# Recognition of the Tc3 transposase by an antibody Fv

A surface that mixes nonpolar side chains with charged and polar groups poses a double problem: a partner must cover the former while replacing the hydrogen bonds that the latter make with water. The target here, a Tc3 transposable element transposase sequence from ants (Formicidae), presented such a surface, largely on helices. All structures and binding effects were computed, not measured.

Target sequence: MVEQNPQFFHTVCFSDEATFKSNGCVDRHNMHYWSRENPHWMRQIDNQRVWSINVWCGILNGHIIGPHFFDGTLNGATYYNFHENHLSLLLEDVDLHTRGQMWFQQDGAPAHSTRALQILLNQKYPHRWIGRNGPVAWPADLTPLDYFLWGYVKSIVYSEPPTTRDNMIVRITEVLENISSEVLRRAVDHLTHRIHLCRRFQGQNFEYLF

Starting Fv: VH: QVQLQESGPGLVKPSETLSLTCTVSGFSVSFQQLHWVRQAPGKGLEWLGVIYDPEFKLYNTPFTSRLTISVDTSKNQFSLKLSSVTAADTAVYYCARKGILDADHWGQGTLVTVSS VL: EIVLTQSPDFQSVTPKEKVTITCRASQSVRRLVHWYQQKPDQSPKLLIKHGTKLDSGIPSRFSGSGSGTDFTLTINSLEAEDAATYYCQQNEFSPYTFGQGTKLEIK

The predicted pose of the binder on its target:
């Protein structure tokens, strides 16, 4: 179905979370890159308050869904509350035809795998959701958010040193609002190529390479 | 202090390849919106394409078979190649970085003339 | 492809007057419209991004409005230095087309 109908991916709300930290990088690879490109601000970070932001986004039919900023820890309870109380508000601007036919995708992270959430997803998206223990499984790291969106957003928001948590929320929101529908559609279309690579390494457990 | 500068031959013969480089300072070319725009003498602006990274590029429809935009992160440069040029490709060529959180930045432009 | 039609093509204006330039898209481009100023022998300069947001360092006499298909650039009190050609551009759908331009001259 997926390989034979690439238009199906445009009916999927691909979702993911990312963390933005006051030290400029989430892992050593990103920190090393920014240190060589922007050396002056790295020394300043060593003496400042630490904060972090957990943000959820979706990509549906060439549009960004969200962002949604979590106030605290991302776990099963906070993720369930997001689905119950916030996601429907984020989807209000999506037309009824698209909402009636959309699929919801999430990865198999522990916060996403609670029984309460599975019941809720089965109610909201009967036979139309993708995730661990759902009707369809999906490999981690194989979403347009992983291979495009978060890298793009982080490159722009960290082009200048971070300041306050509220300022970073503004930066993230502005970058997301400026992504054209064409770019988002192209990122989703690239998924066919990514799936082909994933199938070549099936059974060899090379998913972490992507 | 963000700066962009176009460089390349000012004269190109018909049927040959026009090749330009944009050298940037004040920002890294990685995961930026890097555009090429041209303007024929006395005419309006024409968007040619954008590169976000080596795997995500968009080209204006008439140029999809002739145009290549690429980025070289080690040299902090991005480039344009336009094959099979004709006199209609005579223009001032601009490189630009789309400013999302900061100001837009444009090169000064370089005139390329296609003539025998 | 999205066609952007500007109006007027040309206008001769008196300093201190209010000037309005319109840009109509052939289909909705949400708020992804940008306004550029280009003086003779110069690169384009961004004035307004996302329909309404003033770019850094641009005088407050410039403002933008609109969304969807109809966009307006306004110069509230024209100065002599504002004589230039003005372009709108959309970047919602590839190709990221420009309008045909509007030339302003000072009387």
């Amino acid at each position: 179905m997926v390989e034979q109908n690439p238009q199906f991916f445009h009916t999927v709300c691909f979702s993911d979370e990312a963390t933005f930290k006051s030290n400029g990088c989430v892992d050593r690879h990103n920190m090393h890159y920014w240190s060589r490109e922007n050396p002056h601000w790295m020394r300043q970070i060593d003496n400042q308050r630490v904060w972090s932001i957990n943000v959820w986004c979706g990509i549906l039919n060439g549009h960004i869904i969200g962002p949604h900023f979590f106030d605290g820890t991302l776990n099963g309870a906070t993720y369930y509350n997001f689905h119950e109380n916030h996601l429907s508000l984020l989807l209000e601007d999506v037309d009824l035809h698209t909402r009636g036919q959309m699929w919801f995708q999430q990865d198999g992270a522990p916060a996403h795998s609670t029984r309460a959430l599975q019941i809720l997803l089965n109610q909201k998206y009967p036979h139309r959701w993708i995730g661990r223990n759902g009707p369809v499984a999906w490999p981690a790291d194989l979403t347009p958010l992983d291979y495009f969106l978060w890298g793009y957003v982080k490159s722009i928001v960290y082009s200048e040193p971070p300041t306050t948590r509220d300022n970073m929320i503004v930066r993230i929101t502005e970058v997301l609002e400026n992504i054209s529908s064409e770019v988002l559609r192209r990122a989703v279309d690239h998924l066919t190529h990514r799936i082909h690579l994933c199938r070549r390494f099936q059974g060899q457990n090379f998913e972490y390479l992507f | 202090q963000v700066q962009l500068q176009e460089s390349g031959p000012g004269l190109v013969k018909p049927s040959e390849t026009l090749s330009l480089t944009c050298t940037v300072s004040g920002f890294s070319v990685s995961f930026q919106q890097l555009h090429w725009v041209r303007q024929a003498p006395g005419k309006g602006l024409e968007w040619l394409g954008v590169i976000y990274d080596p795997e995500f590029k968009l080209y204006n429809t008439p140029f999809t078979s002739r145009l290549t935009i690429s980025v070289d992160t080690s040299k902090n440069q991005f480039s344009l190649k336009l094959s099979s040029v004709t006199a209609a490709d005579t223009a001032v060529y601009y490189c630009a970085r789309k400013g999302i959180l900061d100001a837009d930045h444009w090169g000064q432009g370089t005139l390329v003339t296609v003539s025998s | 492809e999205i066609v952007l039609t500007q109006s007027p093509d040309f206008q001769s204006v008196t300093p201190k007057e209010k000037v309005t330039i319109t840009c109509r898209a052939s289909q909705s481009v949400r708020r992804l419209v940008h306004w550029y100023q280009q003086k003779p022998d110069q690169s384009p300069k961004l004035l307004i991004k996302h329909g309404t947001k003033l770019d850094s360092g641009i005088p407050s006499r410039f403002s933008g409005s609109g969304s969807g298909t109809d966009f307006t650039l306004t110069i509230n009190s024209l100065e002599a230095e504002d004589a230039a050609t003005y372009y709108c551009q959309q970047n919602e759908f590839s190709p990221y087309t420009f309008g045909q331009g509007t030339k302003l001259e000072i009387k």

Numbering is sequential along each chain. Binder residues carry the prefix VH or VL, and unprefixed residues belong to the target. The site combined the aromatic and aliphatic Phe148, Tyr152, Ile156, Val175 and Val183 with the acidic Glu174, Glu177 and Glu182 and a short loop at Ile179 and Ser180. The starting Fv served as the first lead.

## 1. VH F56W and VL S94T

The predicted consequence of VH F56W with VL S94T was a loss in binding. VH Phe56 had rested against Tyr147, Phe148, Ala187 and His190, and VL Ser94 against Glu182. The variant could not be placed reliably, so crowding by the larger indole or the added methyl group was only a possibility.

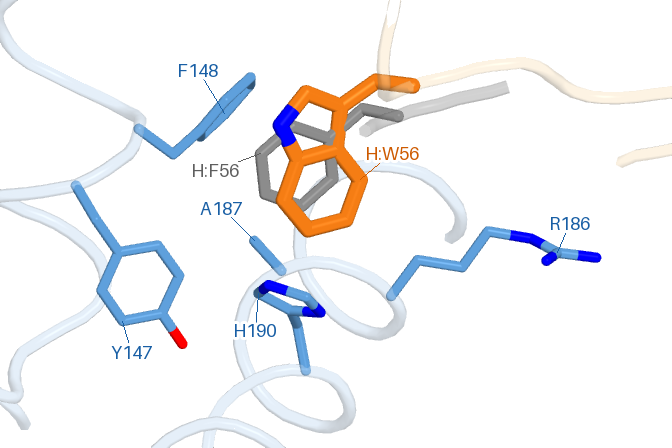
VH F56W beside Tyr147, Phe148, Arg186, Ala187 and His190, with the old side chain gray, the new one orange and target residues blue. Throughout, dashed lines are the polar contacts of just the one model drawn; only those that persist from model to model count as bonds in the text.

## 2. VH S30L and VL R30Y

VH S30L and VL R30Y were introduced, and computed binding declined. VH Ser30 had hydrogen-bonded through its backbone to Ser155, while VL Arg30 only grazed Ile179 and Ser181. With no dependable model of the variant, these contacts did not explain the decline.

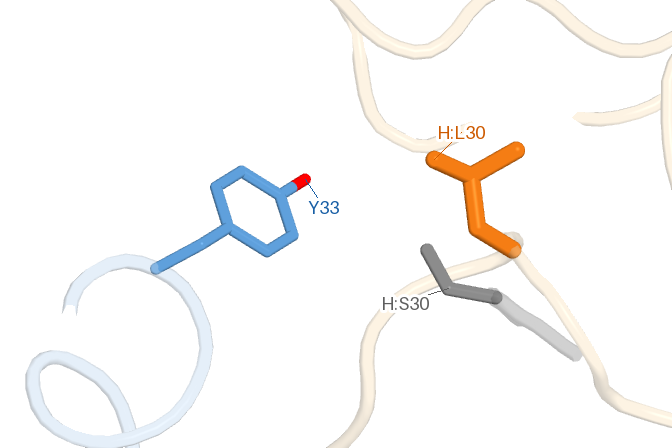
VH S30L near target Tyr33.

## 3. VH Y52Q and VL N91P

The VH Y52Q, VL N91P variant was expected to be less able to bind. VH Tyr52 had lain against Tyr152 and Val183, and VL Asn91 had brushed Ser180. The new arrangement was uncertain, but glutamine removed an aromatic face and proline may have distorted its loop.

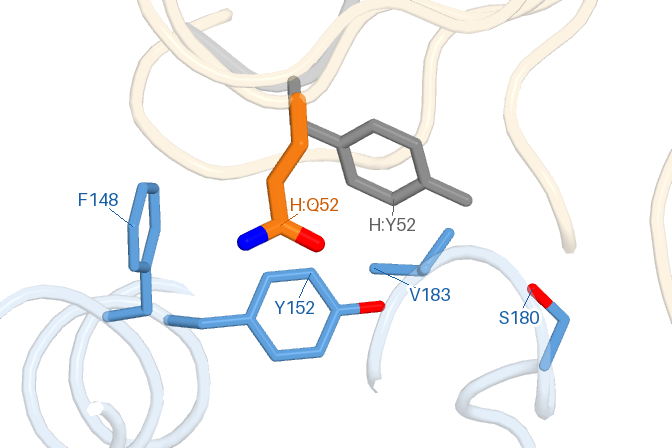
VH Y52Q with Phe148, Tyr152, Ser180 and Val183.

## 4. VL L32V and VL Y96D

Modelled with the target, the VL L32V, VL Y96D variant seemed a weaker binder. Both original residues had met Ser180, the leucine by packing and the tyrosine by a hydrogen bond. No clear binding mode emerged; the shorter replacements may have fallen out of reach.

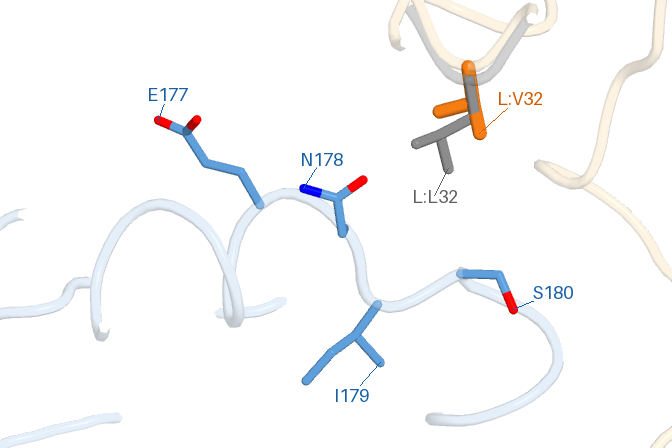
VL L32V, laid onto the lead's pose, near Glu177, Asn178, Ile179 and Ser180.

## 5. VH Y52E and VL L32I

VH Y52E with VL L32I brought a predicted loss. The fate of their respective contacts, with Tyr152 and Val183 and with Ser180, was unresolved. A carboxylate would plausibly be costly to bury where the tyrosine ring had been, although the branching of isoleucine could also have mattered.

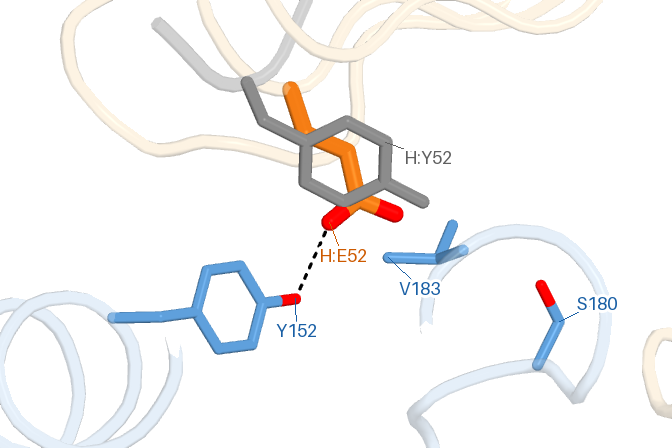
VH Y52E facing Tyr152, Ser180 and Val183.

## 6. VH F56Y and VL E92Y

After VH F56Y and VL E92Y, modelled binding declined. The first added a hydroxyl to the ring beside Phe148. The second replaced a glutamate that had hydrogen-bonded to the backbones of Ser181 and Glu182. Either could have been responsible, as the variant had no trustworthy pose.

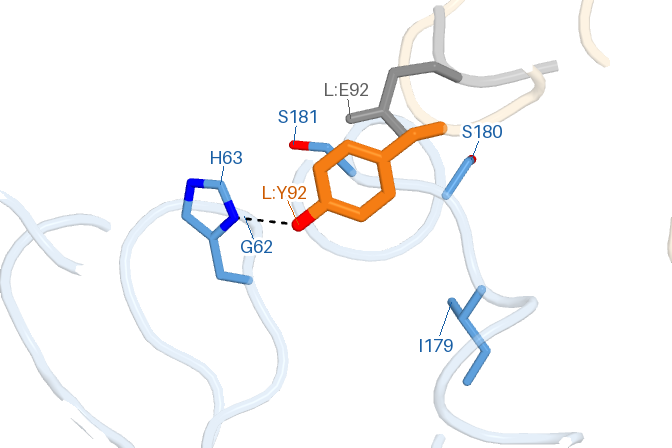
VL E92Y near Gly62, His63, Ile179, Ser180 and Ser181.

## 7. VH E55Q and VL E92F

VH E55Q with VL E92F was predicted to leave the Fv far less able to bind. VH Glu55 had hydrogen-bonded to His190, as glutamine could in principle. A phenyl ring, however, could not replace the bond from the VL Glu92 side chain to the Ser181 backbone. The model was too uncertain to confirm this reading.

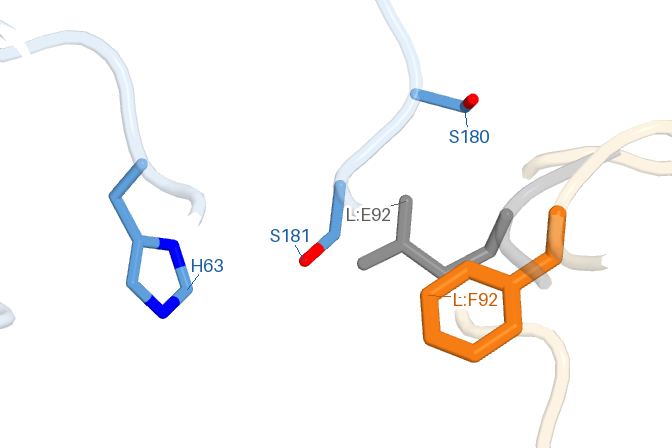
VL E92F beside His63, Ser180 and Ser181.

## 8. VH I100M and VL E92D

The VH I100M, VL E92D variant was modelled as a far stronger binder and became the current lead. VH Met100 covered Ile156, Val175 and Asn178, as isoleucine had. VL Asp92 retained the glutamate's hydrogen bonds and added others to the backbone and side chain of Ser181.

Elsewhere, the VL Ser94 backbone bonded to Glu182 and VH Phe56 reached Arg186, while VH Phe31 lost contact with Tyr152. The shorter acid may have drawn its loop closer, and flexible methionine may have fitted better, but their effects were not separated.

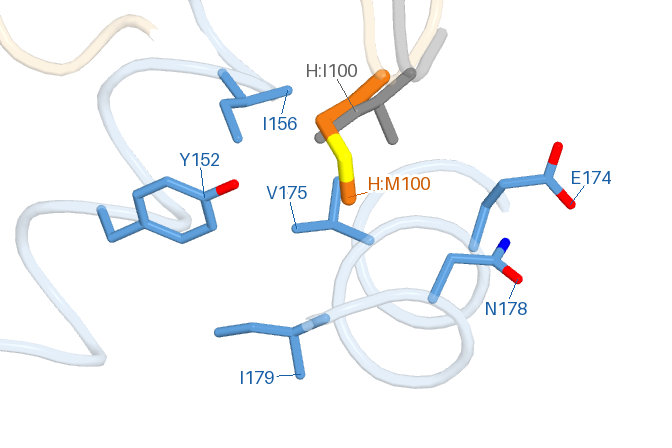
VH I100M among Tyr152, Ile156, Glu174, Val175, Asn178 and Ile179.

## 9. VH S28D and VL R31F

The computed consequence of VH S28D with VL R31F was a large loss against the new lead. VH Ser28 had merely skimmed target Tyr33, whereas VL Arg31 had formed a salt bridge with Glu177. Removing that charge pair was the likelier cause, though the variant's placement was unreliable.

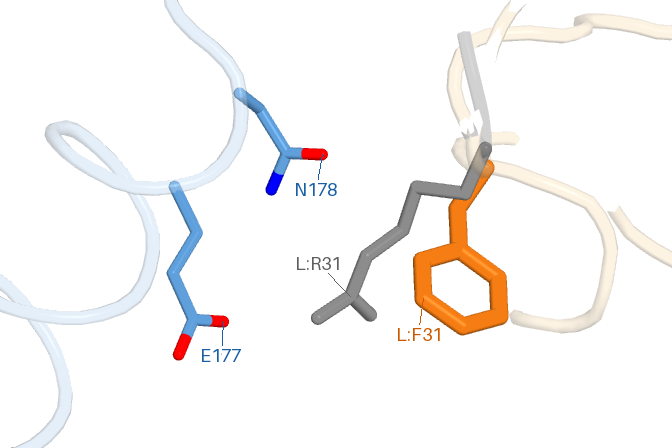
VL R31F opposite Glu177 and Asn178.

## 10. VH F56L and VL L32F

VH F56L and VL L32F were made together, and predicted binding fell steeply. In the current lead, VH Phe56 lay against Phe148, Arg186 and Ala187, and VL Leu32 against Asn178. Without a credible complex, lost surface at the first site could not be distinguished from crowding at the second.

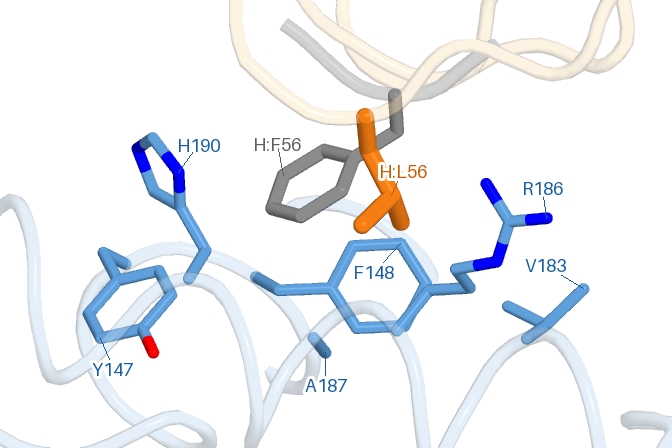
VH F56L with Tyr147, Phe148, Val183, Arg186, Ala187 and His190.

## 11. VH S28A and VL Y96I

The VH S28A, VL Y96I variant was expected to bind much less well. VH Ser28 was peripheral, but VL Tyr96 had hydrogen-bonded to Ser180, which an isoleucine side chain cannot do. This suggested a cause, although the new geometry remained undetermined.

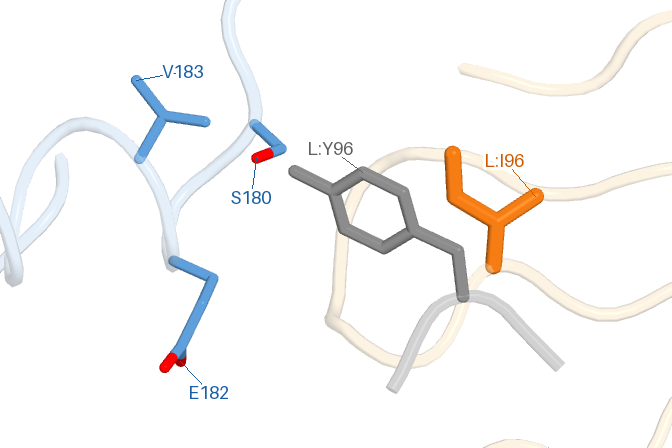
VL Y96I near Ser180, Glu182 and Val183.

## 12. VH F27E and VH Y52W

In the model, VH F27E with VH Y52W gave a far weaker binder. VH Trp52 still met Tyr152 and Val183, and VH position 27 had no persistent target contact before or after. The contacts therefore offered no explanation, though the phenylalanine may have supported its loop from within.

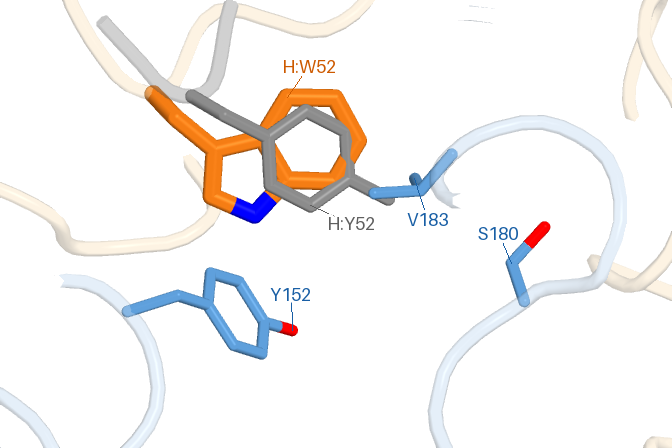
VH Y52W with Tyr152, Ser180 and Val183.

## 13. VL R31K and VL Y96R

VL R31K with VL Y96R produced a predicted loss. VL Lys31 preserved the salt bridge to Glu177. VL Arg96 exchanged the hydrogen bond to Ser180 for packing and a salt bridge with Glu182, and VL Phe93 lost contact with Ser181. The added ion pair apparently did not repay what was given up.

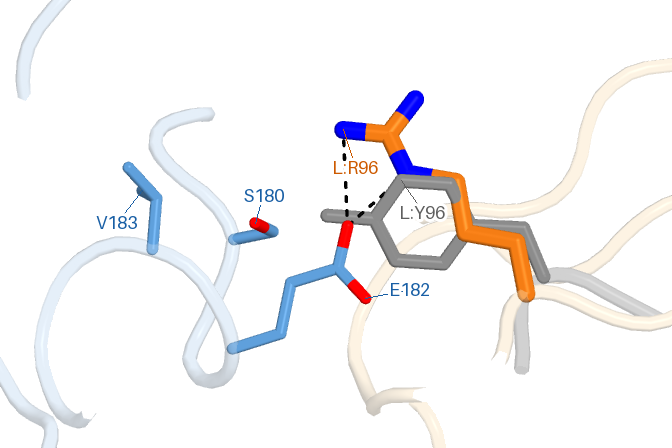
VL Y96R beside Ser180, Glu182 and Val183.

## 14. VH F56L and VL N91D

With VH F56L and VL N91D, computed binding improved, and both substitutions were carried forward. VH Leu56 kept Phe148 and Arg186 but no longer reached Ala187. VL Asp91 hydrogen-bonded through its backbone to Ser180, which asparagine had only grazed. Leucine was thus acceptable in this pairing, which cast suspicion on VL L32F in round 10.

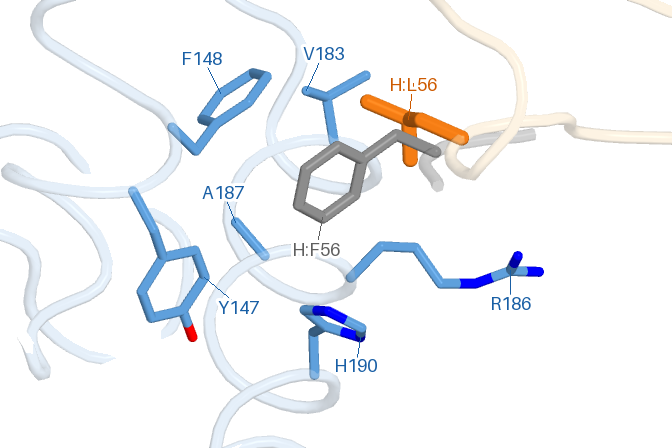
VH F56L amid Tyr147, Phe148, Val183, Arg186, Ala187 and His190.

## 15. VH F31M and VL R30H

VH F31M with VL R30H was predicted to leave the Fv much less able to bind. VH Met31 scarcely reached Ser155, against which phenylalanine had packed. In the current lead, VL Arg30 hydrogen-bonded to Ser181 and the Ile179 backbone; histidine instead rested on target His63. Bonds from VL Arg31 to Asn178 and VL Ser94 to Glu182 also vanished, suggesting an interdependent network.

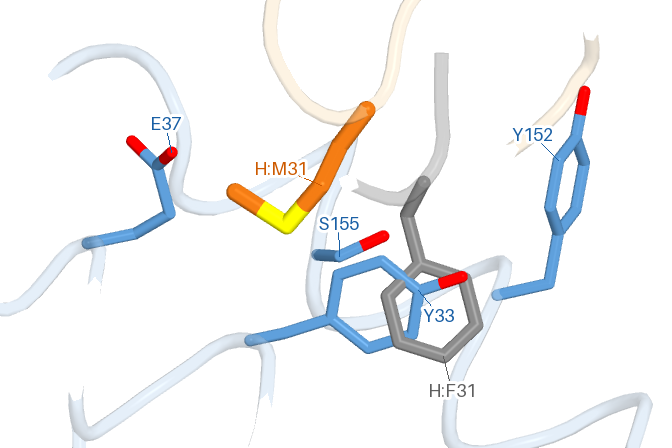
VH F31M near target Tyr33, Glu37, Tyr152 and Ser155.

## 16. VH M100G and VH L101I

The modelled VH M100G, VH L101I variant seemed a far weaker binder. The original pair had together covered Ile156, Val157, Arg171, Glu174, Val175 and Asn178. No settled pose resulted, but deleting one side chain and reshaping its neighbour probably disrupted this hydrophobic packing.

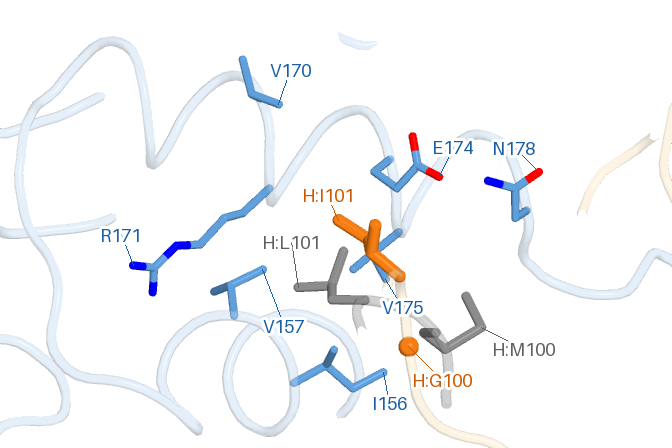
VH M100G and VH L101I, laid onto the lead's pose, near Ile156, Val157, Arg171, Glu174, Val175 and Asn178.

## 17. VH D53N and VH A103S

The predicted consequence of VH D53N with VH A103S was a gain, and both were kept. VH Asn53 lightly touched Phe148, where aspartate had made no lasting contact, and VH position 103 had no steady contact in either form. So small a difference did not account for the gain.

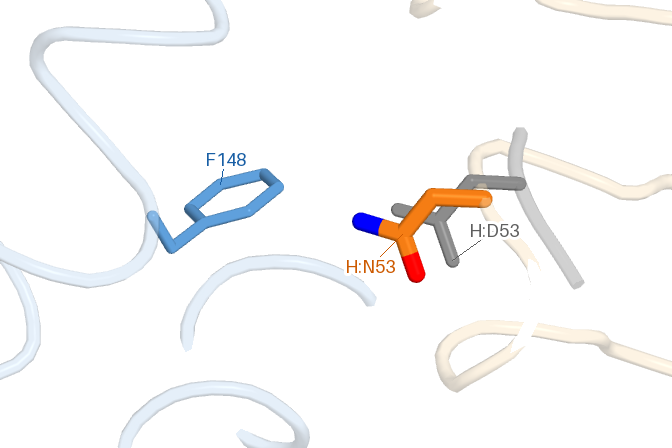
VH D53N beside Phe148.

## What the site favored

The round 17 variant ranked highest, with a confidently modelled interface and predicted binding far better than at the start. It carried D53N, F56L, I100M and A103S in VH, and N91D and E92D in VL.

Final Fv: VH: QVQLQESGPGLVKPSETLSLTCTVSGFSVSFQQLHWVRQAPGKGLEWLGVIYNPELKLYNTPFTSRLTISVDTSKNQFSLKLSSVTAADTAVYYCARKGMLDSDHWGQGTLVTVSS VL: EIVLTQSPDFQSVTPKEKVTITCRASQSVRRLVHWYQQKPDQSPKLLIKHGTKLDSGIPSRFSGSGSGTDFTLTINSLEAEDAATYYCQQDDFSPYTFGQGTKLEIK

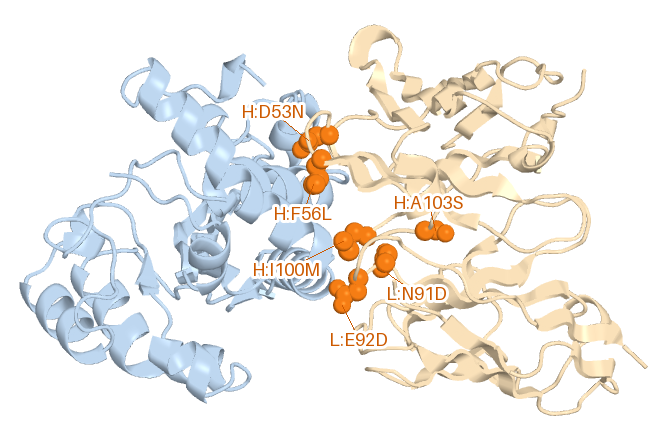
The final complex, with the target pale blue, the binder pale orange and side chains that differ from the start as orange spheres.

Because substitutions came in pairs, preferences at single positions remained inferences. On VH, the predictions favored nonpolar cover: VH Met100 and VH Leu101 over Ile156 and Val175, VH Tyr52 against Tyr152 and Val183, VH Phe31 on Ser155, and leucine or phenylalanine at VH position 56 beside Phe148.

On VL, they favored polar partners for the stretch from Glu177 to Glu182: aspartates at positions 91 and 92, bonding largely through their backbones, arginine at 30, a cation at 31 for Glu177, and tyrosine at 96 for Ser180. They disfavored variants with aromatic residues at VL positions 30, 31, 32 or 92, a larger ring at VH position 56, glycine at VH position 100, or any tested replacement of VH Tyr52, VL Leu32 or VL Tyr96.